# Substitutions in a minibinder against an HTH arsR-type protein

The target is a bacterial HTH arsR-type domain-containing protein.

Target sequence: MEVYDLSYIYALLGETVSKALLYIARFGDSYPTEIANNFSMNQQRVQYRMEKLEYAGILKSRLVGRTRLYRINPRYVLRNELMNMLQKALDYLPEDEIESNYSERRRPRAKGKTLKKYRGNAE

Starting binder: DDDDEIEELIKKLKKFVEIMKANIEAEAKKRGKVSERSAKAFEELAEAFLKFIEKFIELLEEELNQ

This is the structural model for those sequences.
């Protein structure tokens, strides 16, 4: 049921926070509706968690038009440790999880177009 | 009291770290039955996660001393 490979991260941070951070680490930035749609999660819960992460200094947001765009706060004192952990988690995930949720930004949900082979991009 | 809440969080995190460290070898061995690559990836993730948590504990301890 749960992705057993990420059980420690989910146990500590919760599923919503973990997925939001992984998505932002993978794509650089995001906003609550995009994350909620990508993972089929409640938008208000995602938004609440992202606001709490910004209050804690982990995320930083800016307004772009009507969209509040979040990224990992470049001044977060543990940014390097957090980003390293998130990247290792992304490297660890099964290929089907990566293809479904982390291979490209979807508009709306990714259609599962195979043949995109940037899984584990070493650059 | 905010300091009491921070101290309790530190205790929980340290216990979580102890439990995770005690189980890493067994968990990696289980994943190694699937593949050596899976076991190595798990070990790297576990190490990165522990490093993050241990640094976070250090920050919390510094906050108590301010």
């Amino acid at each position: 049921m749960e992705v057993y490979d990420l059980s420690y991260i989910y146990a500590l941070l919760g599923e919503t926070v973990s997925k939001a951070l992984l998505y932002i680490a993978r794509f650089g930035d995001s906003y609550p509706t995009e994350i909620a749609n990508n993972f089929s999660m409640n938008q208000q819960r995602v938004q609440y968690r992202m606001e709490k992460l910004e209050y804690a200094g982990i995320l930083k947001s800016r307004l772009v038009g009507r969209t509040r765009l979040y990224r990992i706060n470049p001044r977060y004192v543990l940014r390097n440790e957090l980003m390293n952990m998130l990247q290792k988690a992304l490297d660890y995930l099964p290929e089907d999880e990566i293809e479904s949720n982390y291979s490209e930004r979807r508009r709306p949900r990714a259609k599962g177009k195979t043949l995109k082979k940037y899984r584990g991009n070493a650059e | 009291d905010d300091d009491d809440e921070i101290e309790e969080l530190i205790k929980k995190l340290k216990k979580f770290v102890e439990i995770m460290k005690a189980n890493i070898e067994a968990e990696a061995k289980k994943r190694g039955k699937v593949s050596e690559r899976s076991a190595k990836a798990f070990e790297e993730l576990a190490e990165a996660f522990l490093k993050f948590i241990e640094k976070f504990i250090e920050l919390l301890e510094e906050e108590l001393n301010q």

All structures and outcomes here are computed predictions, not experimental measurements.

## Step 1: Ser38Arg, Phe52Tyr

On the binder's second helix, Ser38 grazes target Tyr92, while Phe52 lies against target Leu78, Glu81, Leu82 and Met85. Relative to the starting design, our first reference, predicted binding improves.

Tyr52 keeps those contacts and hydrogen-bonds to target Tyr76. Arg38 reaches target Tyr4 and hydrogen-bonds to the backbone of target Tyr92. Either new bond could help, and both substitutions carry forward.

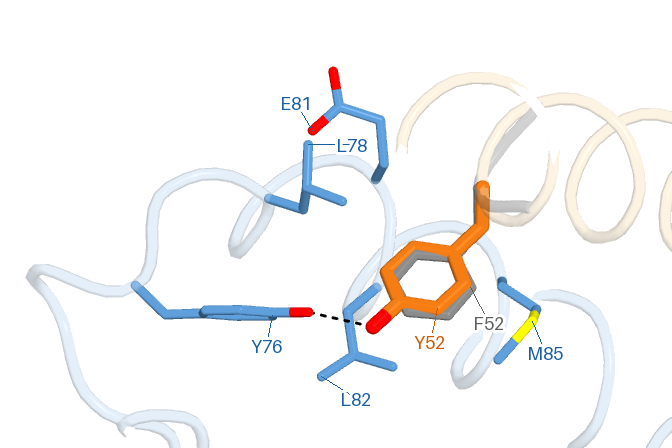
Phe52Tyr, with the old side chain gray, the new one orange, and target Tyr76, Leu78, Glu81, Leu82 and Met85 blue. Dashes in these pictures mark polar contacts in a single prediction; the text counts only contacts that most of the models share.

## Step 2: Glu27Asn, Ala41Ser, Glu44Gln, Ala48Phe

Binder Glu27 has no steady partner, Ala41 grazes target Tyr92, Glu44 forms a salt bridge with target Lys88, and Ala48 faces target Asn84, Met85 and Lys88. Against the reference, these substitutions are predicted to make a much poorer binder.

The salt bridge disappears, and binder Tyr52 loses target Met85. Phe48 keeps alanine's neighbours, so its bulk may push the helices apart.

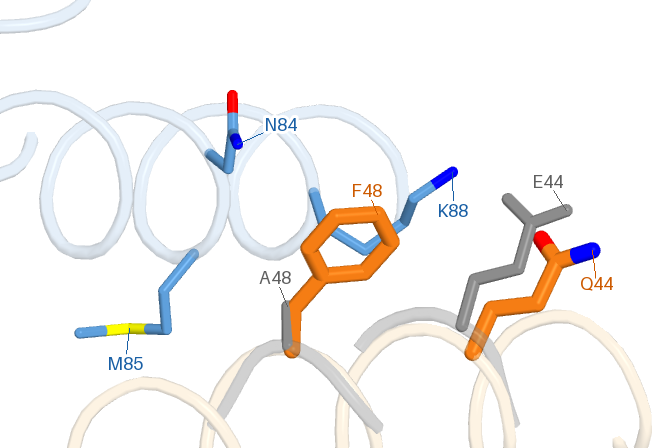
Ala48Phe and Glu44Gln beside target Asn84, Met85 and Lys88.

## Step 3: Phe42Leu, Lys55Gly

Binder Phe42 touches target Tyr8 and Tyr92; binder Lys55 touches target Leu78 and Glu81. Predicted binding is roughly preserved, and the reference stays.

Leu42 trades target Tyr8 for Asp5, while Gly55 gives up nearly all contact. Neither original side chain seems essential.

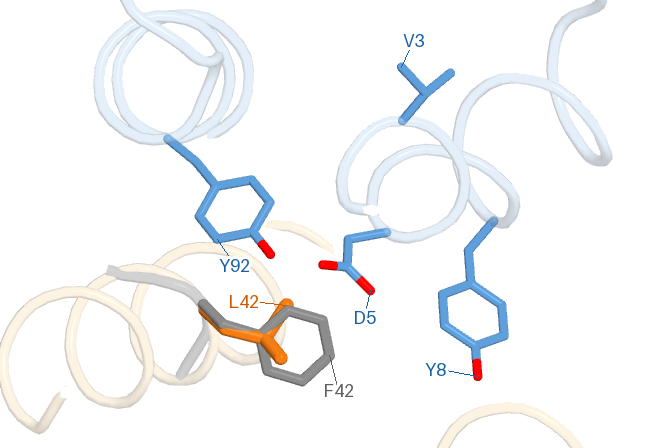
Phe42Leu near target Asp5, Tyr8 and Tyr92.

## Step 4: Arg31Tyr, Phe42Val, Glu44Leu

Arg31, on the binder's first helix, touches target Val3; Phe42 meets two target tyrosines, and Glu44 pairs with target Lys88. What this variant does to predicted binding is reduce it sharply.

Tyr31 keeps its partner, but Val42 loses target Tyr8 and Leu44 cannot form the salt bridge. Valine's low helix propensity may add to the cost.

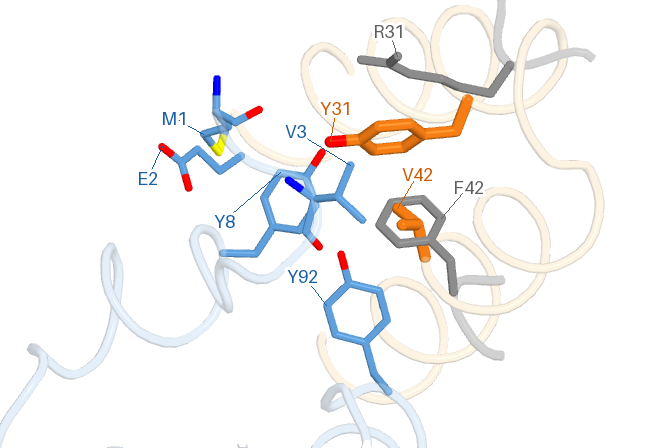
Phe42Val and Arg31Tyr with target Val3, Tyr8 and Tyr92.

## Step 5: Met20Gln, Arg38Lys

Binder Met20 rests on target Tyr8, and Arg38 on target Tyr4 and Tyr92. Consider these replacements, which tend to leave predicted binding alone.

Gln20 only brushes target Tyr8, and Lys38 loses the backbone hydrogen bond, suggesting that neither interaction is critical. The reference stays.

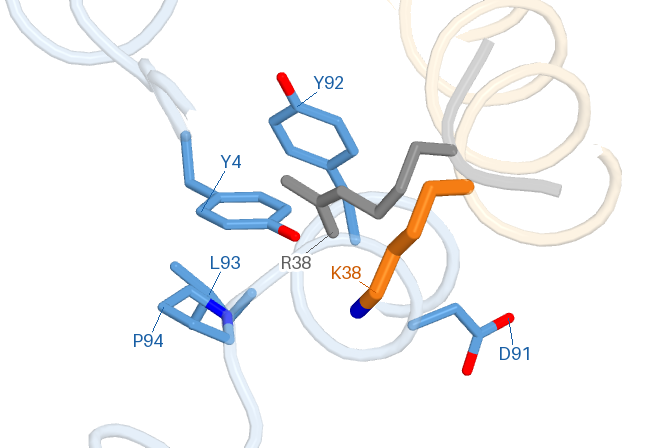
Arg38Lys near target Tyr4 and Tyr92.

## Step 6: Met20Ile, Phe49His, Tyr52His

Binder Met20 touches target Tyr8, Phe49 covers target Tyr8, Ile9, Leu12 and Met85, and Tyr52 bonds to target Tyr76. Relative to the reference, predicted binding deteriorates greatly.

The variant cannot be placed reliably. Two smaller, more polar histidines probably suit this hydrophobic surface poorly.

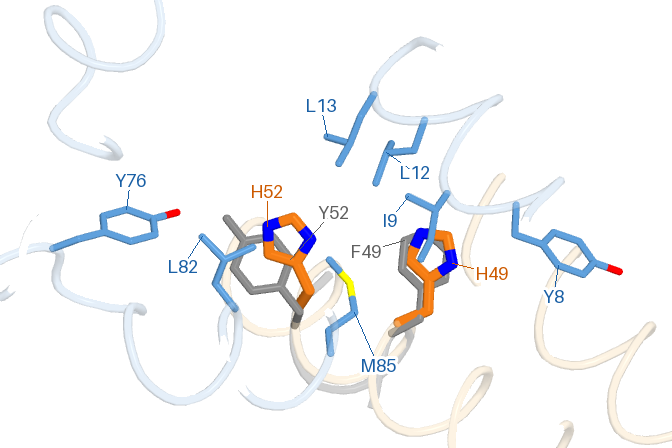
Tyr52His and Phe49His, laid onto the reference pose, near target Ile9, Leu12, Tyr76 and Met85.

## Step 7: Tyr52Glu, Ile53Phe

Binder Tyr52 sits among target Leu78, Glu81 and Leu82, while Ile53 touches target Leu12. The pair of substitutions is predicted to leave a far weaker binder.

No dependable pose emerges. Glu52 would bring negative charge beside leucines and target Glu81, a plausible penalty, though Phe53 may also crowd the site.

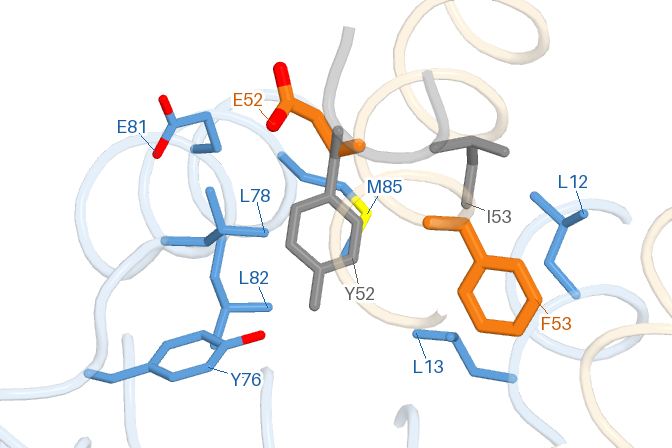
Tyr52Glu and Ile53Phe with target Leu12, Tyr76 and Glu81.

## Step 8: Arg31Phe, Tyr52Ile, Phe56Val

Binder Arg31 touches target Val3, while Tyr52 and Phe56 share target Leu78. Modelled binding is severely impaired.

The new contacts are uncertain. Replacing two rings with shorter, branched side chains may leave the target loop around Leu78 poorly covered.

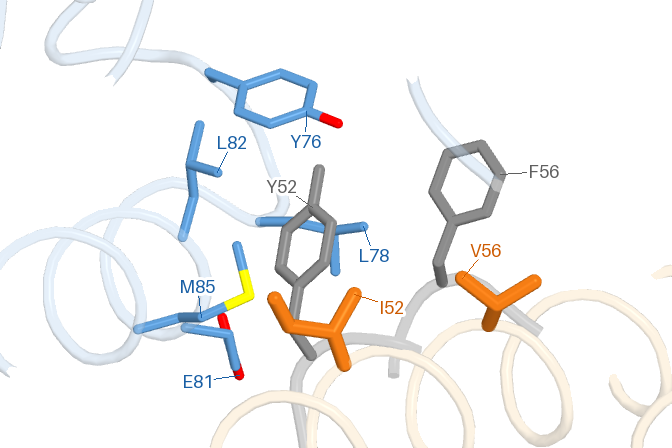
Tyr52Ile and Phe56Val beside target Tyr76 and Leu78.

## Step 9: Phe16Ile, Arg38Met, Leu45Thr, Lys55Trp

Binder Phe16 meets target Tyr8 and Ala11, Arg38 bonds to target Tyr92, Leu45 contacts target Lys88, Ala89 and Tyr92, and Lys55 flanks target Glu81. The effect on predicted binding is a large reduction.

Without a reliable pose, the cause is unclear, although small, polar Thr45 may underfill leucine's site.

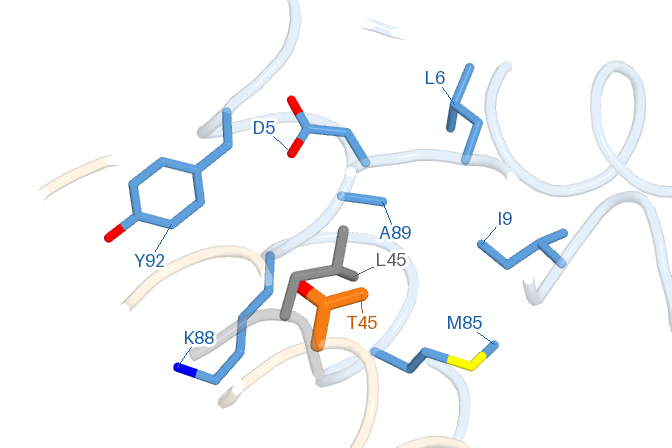
Leu45Thr near target Lys88, Ala89 and Tyr92.

## Step 10: Val34Ile, Leu45Ile, Leu59Tyr

Binder Val34 has no lasting contact, Leu45 faces the target helix around Ala89, and Leu59 touches target Val77 and Leu78. Consider this trio, which is expected to worsen binding greatly.

Ile45 keeps leucine's partners, but Tyr59 loses target Leu78, and binder Arg38 and Phe42 stop packing against target Tyr92. Isoleucine's branching near the backbone may disturb the fit.

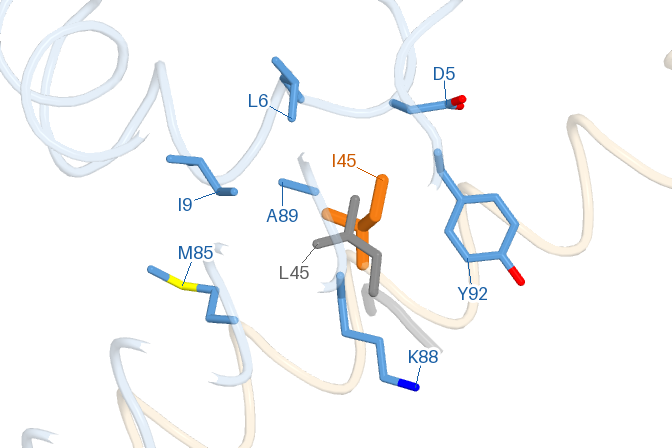
Leu45Ile beside target Lys88, Ala89 and Tyr92.

## Step 11: Lys29Ala, Lys30Ile, Phe42Leu, Leu45Phe

Neither binder lysine steadily touches the target. Phe42 contacts target Tyr8 and Tyr92, and Leu45 lies by target Ala89. Relative to the reference, still the step 1 design, predicted binding improves.

Phe45 spans target Leu6, Ile9, Met85, Lys88 and Ala89, while Leu42 retains target Tyr92. Binder Arg31 gains a salt bridge to target Asp5. A ring bridging two target helices is a likely contributor, though it is not tested alone. All four substitutions carry forward.

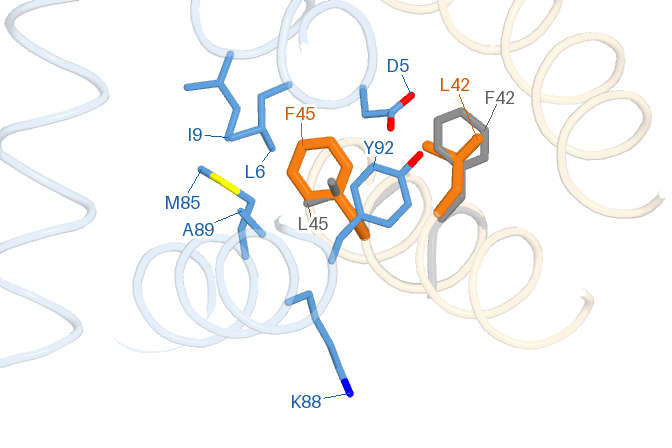
Leu45Phe and Phe42Leu among target Leu6, Ile9, Met85 and Tyr92.

## Step 12: Phe16Trp, Arg38Gln, Phe45Tyr, Leu59Gly

Binder Phe16 touches target Tyr8, Arg38 engages target Asp5 and Tyr92, Phe45 bridges the target helices, and Leu59 meets target Val77 and Leu78. The variant is predicted to bind about as well, and the reference stays.

Trp16 reaches target Ala11 and Leu12, Gln38 hydrogen-bonds to target Tyr4, and Tyr45 to the backbone of target Ile9. These gains may offset the contacts lost with Arg38 and Leu59.

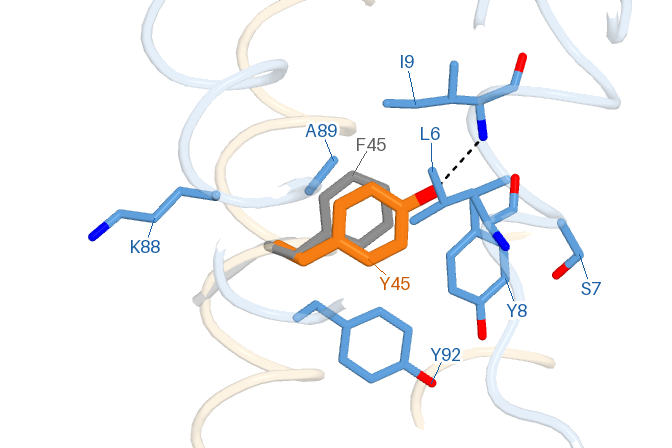
Phe45Tyr with target Tyr8, Ile9 and Tyr92.

## Step 13: Arg31Leu, Ile53Val, Lys55Gly

Binder Arg31 makes polar bonds with target Asp5 and Tyr92, Ile53 touches target Leu12, and Lys55 lies along target Leu78 and Glu81. Computed binding is improved, and this variant becomes the reference.

Leu31 packs against target Tyr92, while Val53 and Gly55 hardly reach the target. Binder Phe16 regains target Ala11, and binder Lys51 regains target Glu81. Nonpolar packing at position 31 may help, but the contacts do not fully explain the gain.

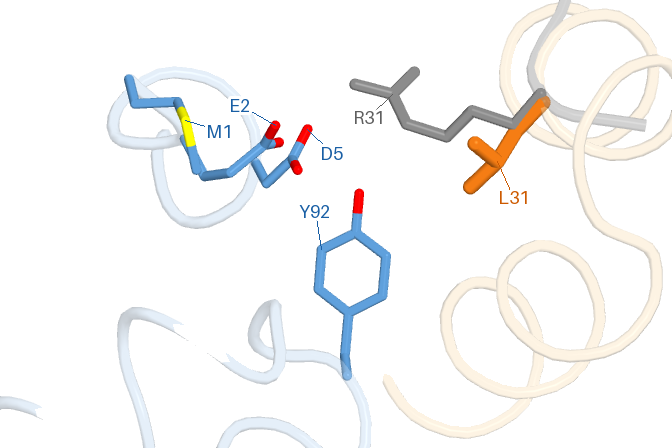
Arg31Leu near target Asp5 and Tyr92.

## Step 14: Glu27Val, Glu44Ala, Phe45Trp

Binder Glu27 now hydrogen-bonds to target Tyr8, Glu44 pairs with target Lys88, and Phe45 sits between target Ile9 and Ala89. What these substitutions do to predicted binding is reduce it.

Both polar bonds vanish. Trp45 adds target Leu6, but binder Tyr52 loses target Met85, so the larger ring may shift the packing.

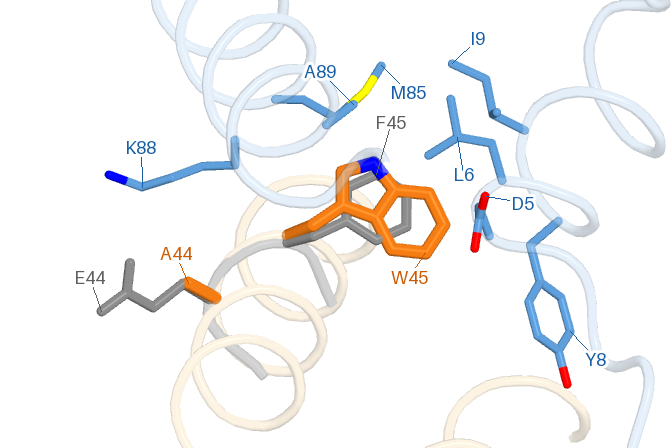
Phe45Trp and Glu44Ala beside target Leu6, Met85 and Lys88.

## Step 15: Met20Leu, Glu27Asp, Leu31Phe, Phe49Trp

Binder Met20, Glu27 and Phe49 surround target Tyr8, while Leu31 touches target Tyr92. Consider this set, which tends to worsen predicted binding.

Leu20 and Asp27 keep their partner, and Phe31 moves to target Tyr4. Trp49 gains a backbone hydrogen bond but loses packing against target Tyr8 and Ile9, possibly a poor exchange.

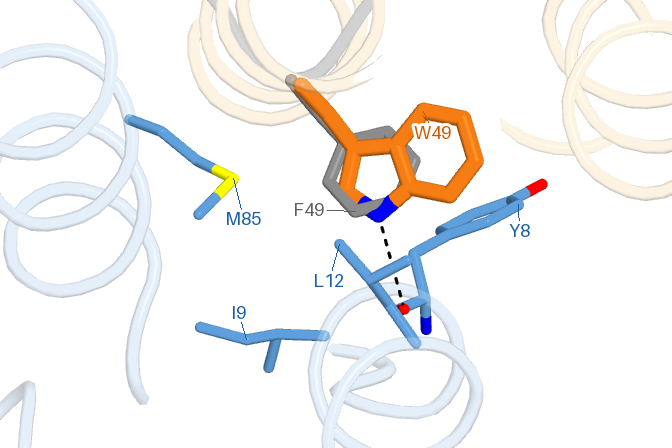
Phe49Trp among target Tyr8, Ile9, Leu12 and Met85.

## Step 16: Ala41Lys, Glu44Ala

Binder Ala41 touches target Tyr92, and Glu44 pairs with target Lys88. Predicted binding persists essentially unchanged, so the reference stays.

Both new residues keep their neighbours, but the salt bridge is gone. It therefore seems dispensable, and its loss alone is unlikely to explain steps 2, 4 and 14.

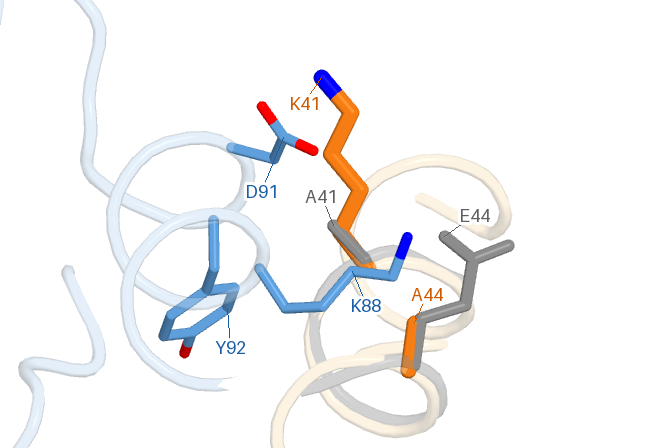
Ala41Lys and Glu44Ala with target Lys88, Asp91 and Tyr92.

## Step 17: Phe16Trp, Leu42Ile, Ala48Tyr, Tyr52Val

Binder Phe16 touches target Tyr8 and Ala11, Leu42 meets target Tyr92, and Ala48 and Tyr52 share target Met85. Against the reference, this is predicted to be a far poorer binder.

No reliable complex results. Tyr48 may overfill a tight spot while Val52 underfills a roomy one.

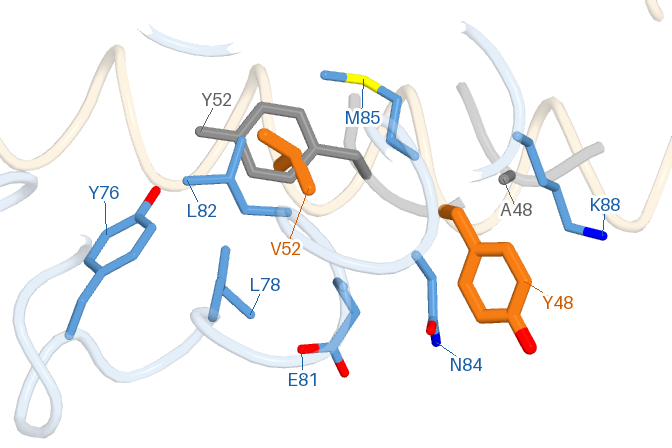
Tyr52Val and Ala48Tyr near target Tyr76, Asn84 and Met85.

## Step 18: Ala48Tyr, Tyr52Met, Gly55Met

Binder Ala48 faces target Asn84, Tyr52 bonds to target Tyr76, and Gly55 grazes target Leu78. Modelled binding is heavily impaired.

The pose is again uncertain. Methionine lacks tyrosine's ring and hydroxyl, but crowding by Tyr48 could equally be responsible.

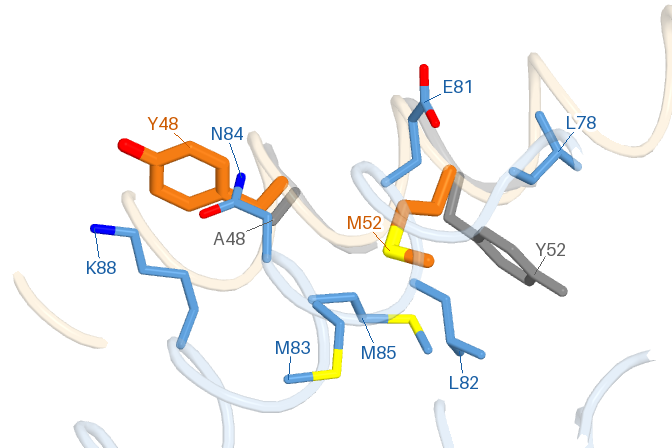
Tyr52Met and Ala48Tyr, laid onto the reference pose, near target Leu78, Asn84 and Met85.

## The final design

The step 13 design is the best overall and is predicted to bind far better than the start. It carries Lys29Ala, Lys30Ile, Arg31Leu, Ser38Arg, Phe42Leu, Leu45Phe, Phe52Tyr, Ile53Val and Lys55Gly.

Final binder: DDDDEIEELIKKLKKFVEIMKANIEAEAAILGKVSERRAKALEEFAEAFLKYVEGFIELLEEELNQ

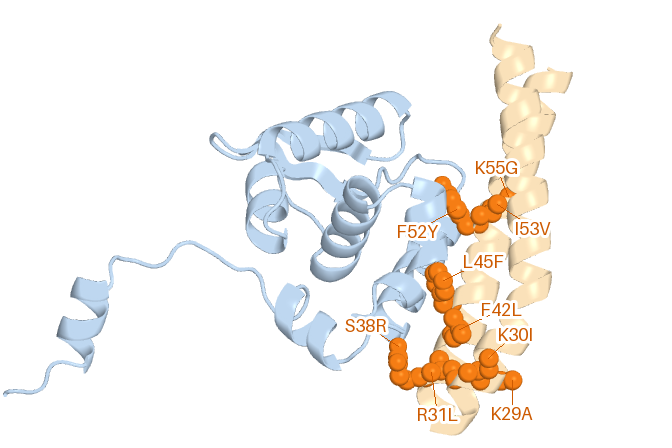
The final complex, with the target pale blue, the binder pale orange and the substituted side chains as orange spheres.

## What this target wants

The predictions favor an aromatic stripe along the binder's second helix: Phe45 and Phe49 over target Ile9 and Met85, and Tyr52 reaching target Tyr76. Around it, binder Leu31, Arg38 and Leu42 engage target Tyr92, while binder Phe16, Met20 and Glu27 hold target Tyr8. The charges at binder positions 44 and 55 appear optional.

The predictions also favor keeping binder position 48 small. They disfavor histidine or nonaromatic residues at 52, histidine at 49, tryptophan at 45 or 49, and beta-branched residues at 42 or 45. Each of these comes with other substitutions, so the preferences remain inferences.